User: The target is a DUF6278 family protein from Arthrobacter, possibly just one domain of it, and the binder is a nanobody. Where do they meet?

Target: MSIPEDPAEHLQKLPEGMPRRYAEYRPVPSDAVEPPPTNVGGYEGLLGYFQQRGQSLPRAAESLATLDQAINDGLPAELVRPVGMFYGDLLTHTVPGAHWEVVETGYPLVRVTRNVAIDVVRIALRRMATPSPTFEQNYAHVLELVRQEP

Starting nanobody: QVQLVESGGGLVQAGGSLRLSCAASGRTVSDYSMGWFRQAPGKEREFVAAINSITGTTYYADSVKGRFTISRDNAKNTVYLQMNSLKPEDTAVYYCAASDYSLKDFKERDAHYWGQGTQVTVSS

The two are predicted to dock like this:
């Protein structure tokens, strides 16, 4: 009978301010076989924001227009990390091969191709600070990268 | 949006050294994967060197390993390419590029922002 591994050894550093419970992440080697979609979570506040307005925000590509519109309409800045984590889970659910990944520094990224990983919280920070590139535009670019990766 | 301006190009004899600079404005260079590309006349633009936004890891094309060094100075918001032991085949326009992504291999298609280029000519 082997001794269970210490769960803390598998936890990764997350962006500052992310609740540990919602952002619990297990490492996957960067060259691993395509894993199933994951749900890291950490965006209950974002989903609640939309629910209070009678809207849902499923992890599907069409939700990006809804999200971009809400950002244009003044989505609260404290939701920036939830927005990034939502986009990350959306990528893992909609882009073939996309998965959450640990880098050497323990900083969780979403790997979308063998070559490209995305810091989704940084993408969210930039989107909320400037009108472009939008989440729809970033998503279209990711799909193009996936198409072109030999 | 980040804006990139290269400088430091010029004419140098084979075996010589040159240091290129890429000054950034609008955003902090440490927020991006930063790279150098070059394009010789009639050839496609090719990768030279890069530094990863997240890990700070540097990496180089095989043709320049051991001769070129990429570095960054966050205080000056500038990325450098130190080029030593220059060869005539290093003659090209050198471009600074930046990517929003973390990259294992900085390909031309991964670049979101480009500088205007600076000419490097290595005479035999």
């Amino acid at each position: 009978m082997s001794i269970p591994e210490d769960p803390a050894e598998h936890l990764q550093k997350l962006p500052e301010g992310m609740p540990r419970r919602y952002a619990e992440y297990r490492p996957v080697p960067s060259d691993a076989v395509e894993p199933p979609p994951t749900n890291v979570g950490g965006y209950e506040g974002l989903l609640g924001y939309f629910q209070q307005r009678g809207q849902s925000l499923p992890r599907a590509a069409e939700s990006l227009a809804t999200l971009d519109q809400a950002i244009n309409d003044g989505l609260p800045a404290e939701l920036v990390r939830p927005v990034g984590m939502f986009y990350g889970d959306l990528l893992t659910h909609t882009v073939p091969g996309a998965h959450w990944e640990v880098v050497e520094t323990g900083y969780p990224l979403v790997r979308v191709t063998r070559n490209v990983a995305i810091d989704v919280v940084r993408i969210a920070l930039r989107r909320m600070a400037t009108p472009s590139p939008t989440f729809e535009q970033n998503y279209a670019h990711v799909l193009e990268l996936v198409r072109q990766e030999p | 949006q980040v804006q990139l301006v290269e400088s430091g190009g010029g004419l140098v004899q084979a075996g010589g050294s040159l240091r290129l600079s890429c000054a950034a404005s609008g955003r902090t260079v440490s927020d991006y994967s930063m790279g150098w590309f070059r394009q010789a006349p009639g050839k496609e633009r090719e990768f030279v060197a890069a530094i990863n936004s997240i890990t700070g890891t540097t990496y180089y094309a095989d043709s320049v390993k051991g001769r070129f060094t990429i570095s960054r100075d966050n205080a000056k918001n500038t990325v450098y390419l130190q080029m030593n032991s220059l060869k005539p085949e290093d003659t090209a326009v050198y471009y600074c590029a930046a990517s929003d992504y973390s990259l294992k291999d900085f390909k031309e298609r991964d670049a979101h922002y480009w500088g205007q280029g600076t000419q490097v000519t290595v005479s035999s």

Reply: The site combines target strand residues, including Arg111 and Val116 to Asp119, with helical residues such as Arg126, His141 and Leu145, and loop residues Asn115 and Glu149. The nanobody approaches mainly through CDR3. Numbering is sequential along each chain, not by an antibody scheme. None of these binders has been made or tested, and all structures and outcomes are computed.

User: What happens with Y101S, D105E and R109G in CDR3?

Reply: Binder Tyr101 packs against target Val116, Ile118, His141 and Leu145, and hydrogen-bonds to His141. Binder Asp105 makes a backbone hydrogen bond to target Asn115, and binder Arg109 rests on target Gln148. Predicted binding is far weaker than at the start, and no reliable pose emerges. Losing the ring probably empties a hydrophobic patch, though any of the changes could contribute.

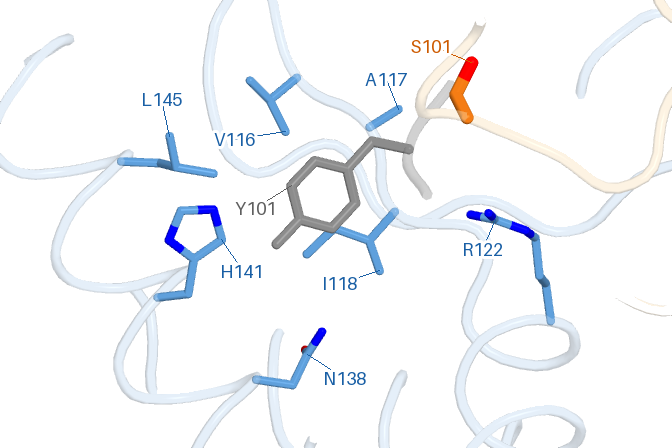
Y101S near target Val116, Ile118 and His141, with the old side chain gray, the new one orange and target residues blue. These views use one predicted model apiece and draw its polar contacts as dashes; some don't hold up in repeat predictions, and the text doesn't count them.

User: And D100N, Y101W and S102R?

Reply: Flanking Tyr101, binder Asp100 forms a salt bridge with target Arg126, while binder Ser102 pairs backbones with target Ala117. The variant scores far below the starting design, with its placement uncertain. Larger side chains may crowd this close-fitting stretch.

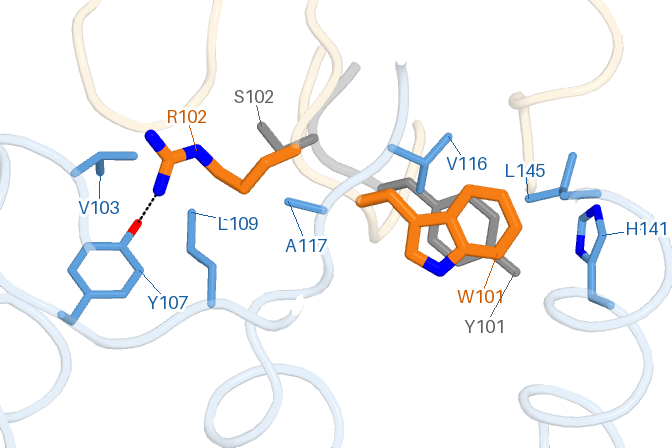
Y101W and S102R with target Val116, Ala117 and His141.

User: What about R109K alone?

Reply: The arginine lies against target Gln148. Predicted binding is about the same, so the starting design stays. Lysine packs on target Leu145 and hydrogen-bonds to Gln148, suggesting either long, positive side chain serves here.

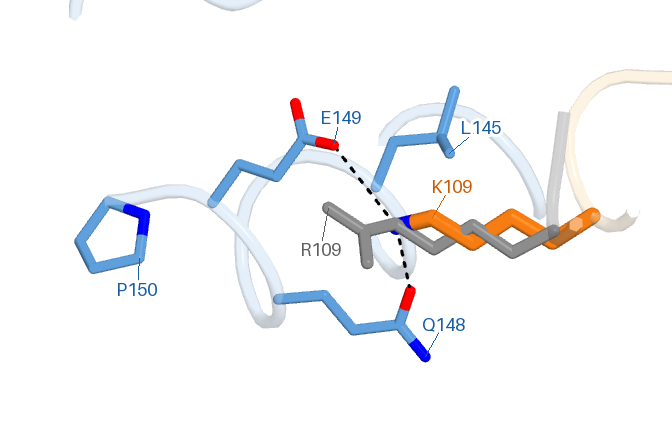
R109K beside target Leu145, Gln148 and Glu149.

User: How do Y32I, Y101R and S102G fare?

Reply: Binder Tyr32, in CDR1, leans on target Arg126, while Tyr101 and Ser102 hold the hydrophobic patch and strand. This is expected to be a much weaker binder, with no dependable pose. Charge in the patch and a floppier backbone are plausible, unseparated causes.

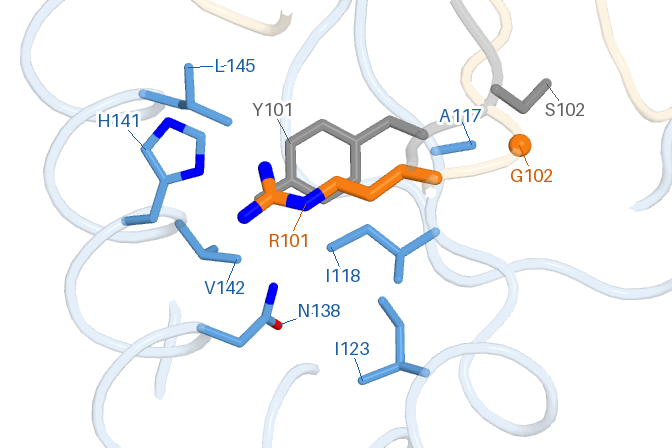
Y101R and S102G, laid onto the earlier pose, near target Ala117, Ile118 and His141.

User: What about D31E, Y32L and L103K?

Reply: Binder Asp31 makes a backbone hydrogen bond to target Arg126, which Tyr32 also touches, and binder Leu103 packs on target Val116. The combination is predicted to impair binding greatly, and the complex cannot be placed with confidence. Lysine may suit the nonpolar valine poorly, but the CDR1 changes could also matter.

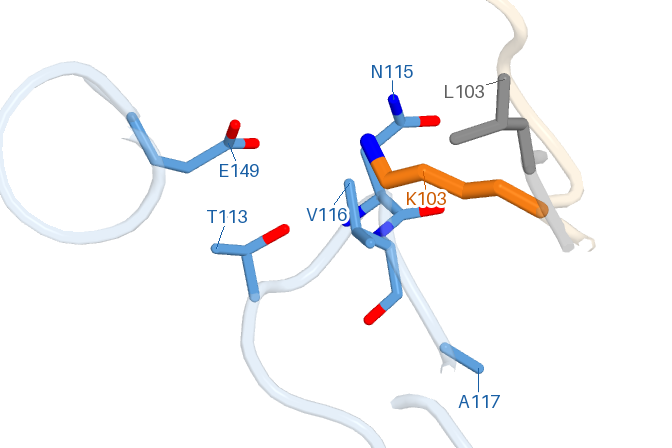
L103K, laid onto the earlier pose, near target Asn115 and Val116.

User: And K104A?

Reply: Binder Lys104 hydrogen-bonds through the backbone to target Asn115 and sits near the like-charged target Arg111. The variant is inferior to the start by the score, and its pose is uncertain. Alanine removes the repulsion and could keep the backbone bonds, so the contacts don't explain this.

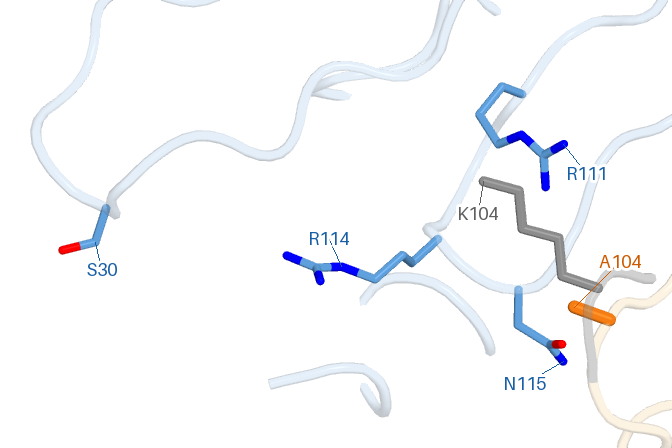
K104A near target Arg111, Arg114 and Asn115.

User: What does D100N do alone?

Reply: It replaces the aspartate that pairs with target Arg126. Predicted binding is essentially unchanged, and the change is not kept. Asparagine hydrogen-bonds to Arg126 and packs on target Ile123, apparently making up for the salt bridge. The earlier loss with D100N therefore more likely involves Y101W or S102R.

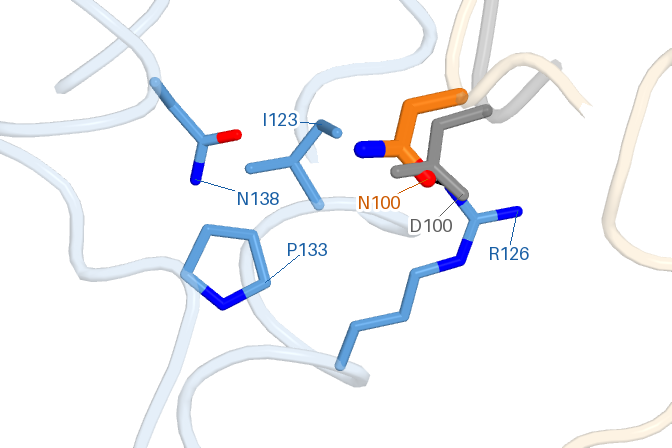
D100N with target Ile123 and Arg126.

User: How about D31N, Y101S and R109L?

Reply: Binder Asp31 contacts target Arg126, Tyr101 occupies the hydrophobic patch, and Arg109 touches target Gln148. The variant scores far below the start and has no trustworthy pose. Y101S recurs from the first variant, making it a suspect without isolating it.

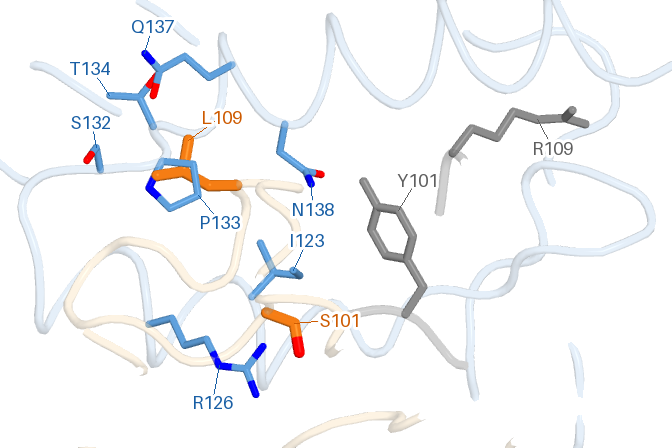
Y101S and R109L, laid onto the earlier pose, with target Ile123, Arg126 and Asn138.

User: What happens with D110Y?

Reply: Binder Asp110, in CDR3, hydrogen-bonds to target Asn115. The change is predicted to improve binding, making this the best design so far. Tyrosine hydrogen-bonds to target Asn115 and Glu149 and packs against both, as well as Val116 and Leu145. A ring with a polar tip seems to suit this mixed surface, outweighing the loss of a backbone hydrogen bond to Asn115 from each of binder Lys104 and Asp105.

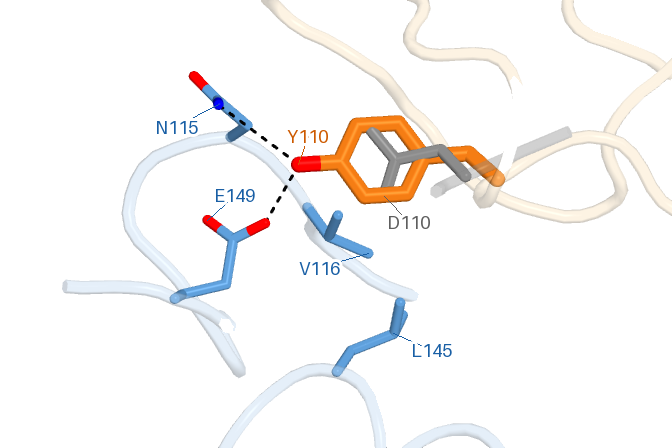
D110Y among target Asn115, Val116, Leu145 and Glu149.

User: And Y110I on that design?

Reply: The tyrosine spans from target Asn115 to Glu149. With isoleucine, predicted binding is weaker, so tyrosine stays. The new residue touches only target Leu145, and although the lost backbone bonds return, it probably lacks the necessary reach and polarity.

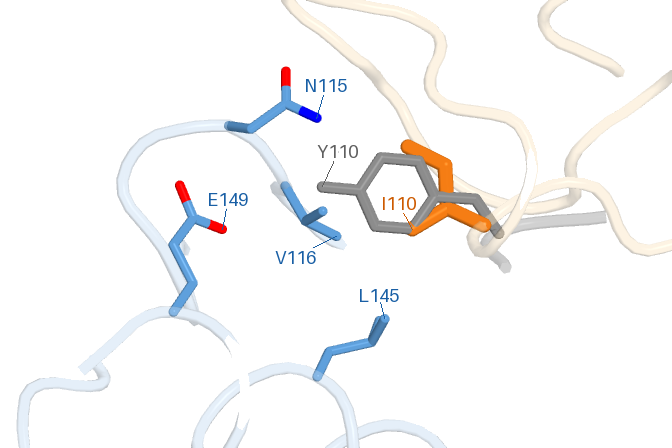
Y110I with target Asn115, Val116, Leu145 and Glu149.

User: What about Y101F?

Reply: In the best design so far, binder Tyr101 fills the patch and hydrogen-bonds to target Asn138 and His141. The variant scores below that design. Phenylalanine retains the packing but loses those bonds, which suggests the hydroxyl contributes alongside the ring.

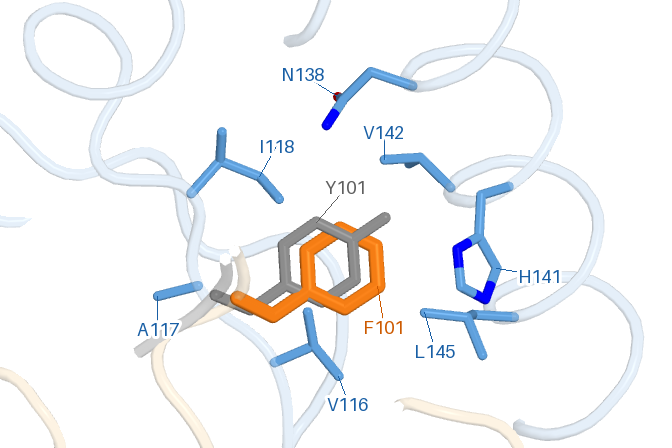
Y101F among target Ile118, Asn138, His141 and Leu145.

User: And Y101I, D105Y and R109S together?

Reply: Besides Tyr101 in its patch, these replace binder Asp105, which only grazes target Asn115, and binder Arg109, which now packs on target Leu145 and forms a salt bridge with Glu149. Predicted binding is much weaker, with no settled pose. Giving up the ring and the salt bridge together is a likely cause.

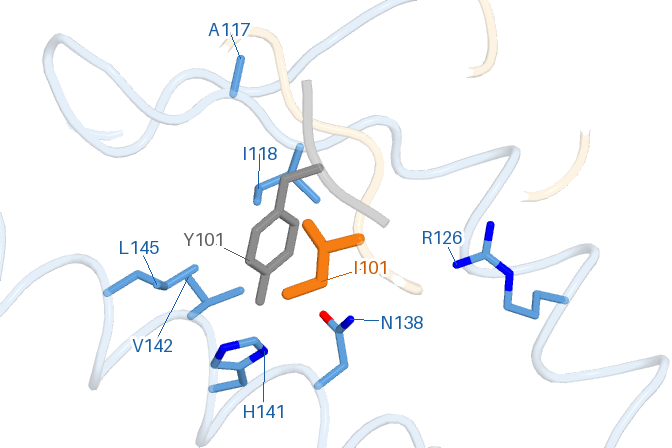
Y101I near target Ile118, His141 and Leu145.

User: How do I54S, D100E and K104D fare?

Reply: Binder Ile54, in CDR2, packs on target Tyr107 and Asp119. Binder Asp100 pairs with target Arg126, and Lys104 remains near target Arg111. The variant is superior by the score and becomes the best design so far.

Binder Ser54 touches target Leu109, and neighbouring Ser53 gains a backbone hydrogen bond to target Arg122. Glu100 keeps the salt bridge and adds packing on target Arg126 and Pro133. Asp104 turns repulsion into a salt bridge with Arg111, while Tyr101 loses its bond to target Asn138. Better charge matching may help, but no single change can take the credit.

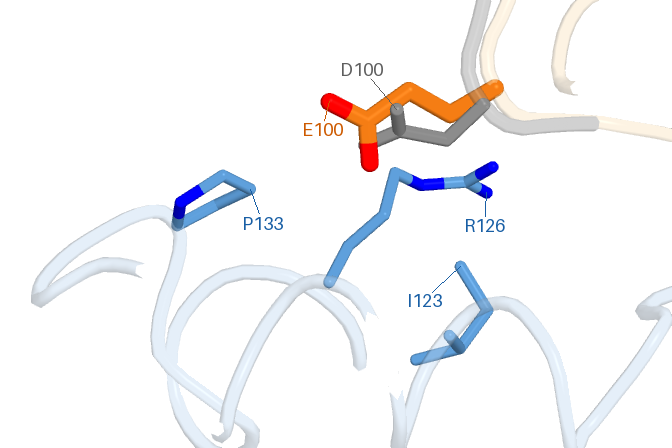
D100E with target Ile123, Arg126 and Pro133.

User: What does D105Y do by itself?

Reply: Binder Asp105 now packs on target Asn115. The variant scores level with the best design so far, so aspartate remains. Tyrosine makes the same contact, and its extra bulk apparently finds no further partner.

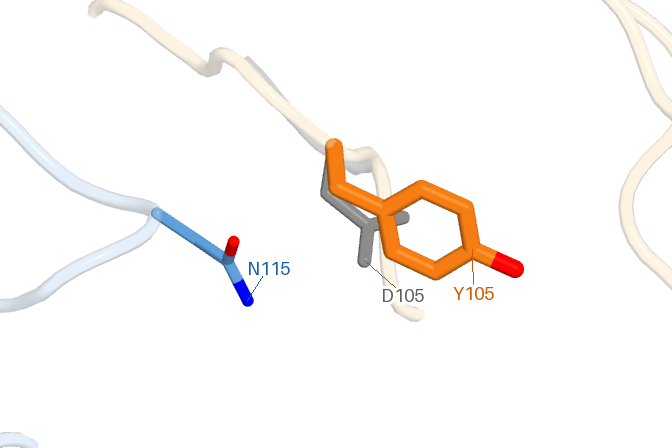
D105Y beside target Asn115.

User: And D105R?

Reply: It replaces that same aspartate against target Asn115. This is expected to be a stronger binder and is carried forward. Arginine also just packs on Asn115, so the contacts leave the gain unexplained.

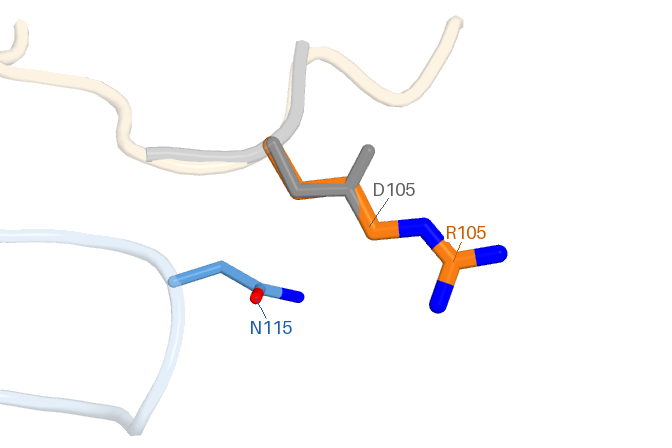
D105R beside target Asn115.

User: What about T55E, R109K and Y110W?

Reply: Binder Thr55, in CDR2, has no steady contact. Binder Arg109 hydrogen-bonds to target Gln148 and pairs with Glu149, which Tyr110 also hydrogen-bonds, along with target Asn115. The variant scores far below the best design so far. Glu55 merely brushes target Val103, and Lys109 hardly reaches Gln148. Trp110 keeps the packing without the hydrogen bonds. The lost polar contacts probably matter, and R109K may be less harmless than in the starting design.

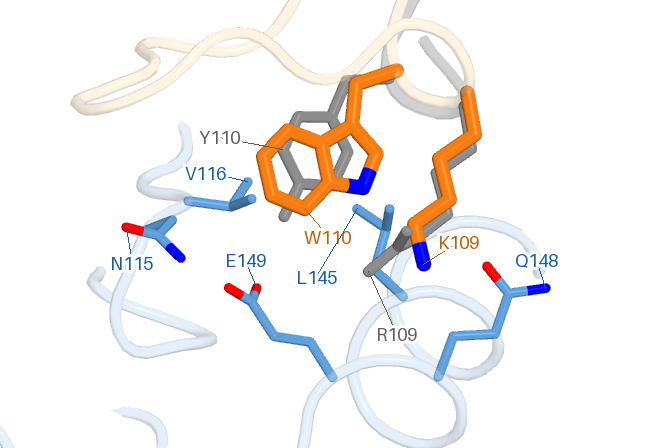
Y110W and R109K near target Asn115, Gln148 and Glu149.

User: And Y110K?

Reply: Binder Tyr110 covers target Val116 and Leu145 while bonding to Asn115 and Glu149. The change is predicted to impair binding severely. Lysine touches Val116 and forms a salt bridge with Glu149, but binder Arg109 loses its own. One ion pair seems simply to replace another while most of the ring's contacts disappear.

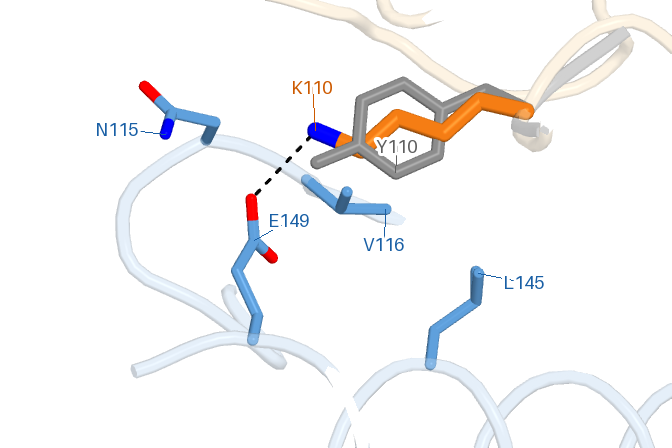
Y110K with target Val116, Leu145 and Glu149.

User: Which design is best overall?

Reply: The one carrying I54S, D100E, K104D, D105R and D110Y. Its predicted binding is far stronger than at the start, and its interface is modelled with confidence.

Final nanobody: QVQLVESGGGLVQAGGSLRLSCAASGRTVSDYSMGWFRQAPGKEREFVAAINSSTGTTYYADSVKGRFTISRDNAKNTVYLQMNSLKPEDTAVYYCAASEYSLDRFKERYAHYWGQGTQVTVSS

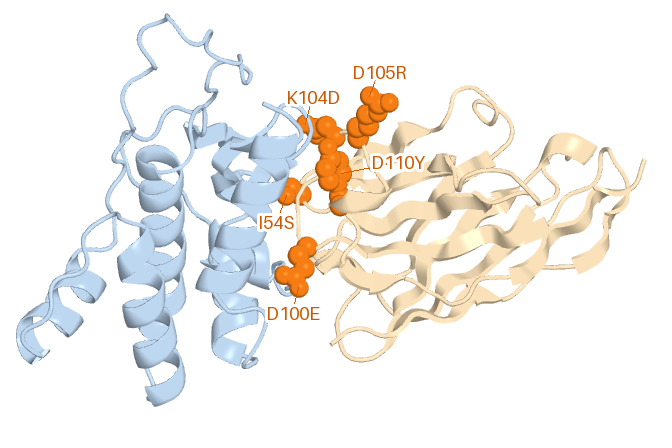
The final complex, with the target pale blue, the binder pale orange and side chains that differ from the start as orange spheres.

User: What does this target want from a binder?

Reply: The predictions favor tyrosines at binder positions 101 and 110, each combining packing with hydrogen bonds. Tyr101 covers target Val116, Ile118, Val142 and Leu145 and bonds to His141, while Tyr110 links target Asn115 and Glu149. Between them, binder Ser102 and Leu103 lie along the target strand. Keeping them small and hydrophobic, respectively, looks prudent, though neither is changed alone.

Around that core, the favored design matches charges: binder Glu100 with target Arg126, Asp104 with target Arg111, and Arg109 with target Glu149. The acids arrive together with the small Ser54, so their separate worth is unknown, and neutral asparagine is tolerated at 100. Arginine is preferred at 105, for no evident reason.

The predictions argue against alanine at 104, isoleucine or lysine at 110, and replacing Tyr101, where even losing the hydroxyl weakens modelled binding.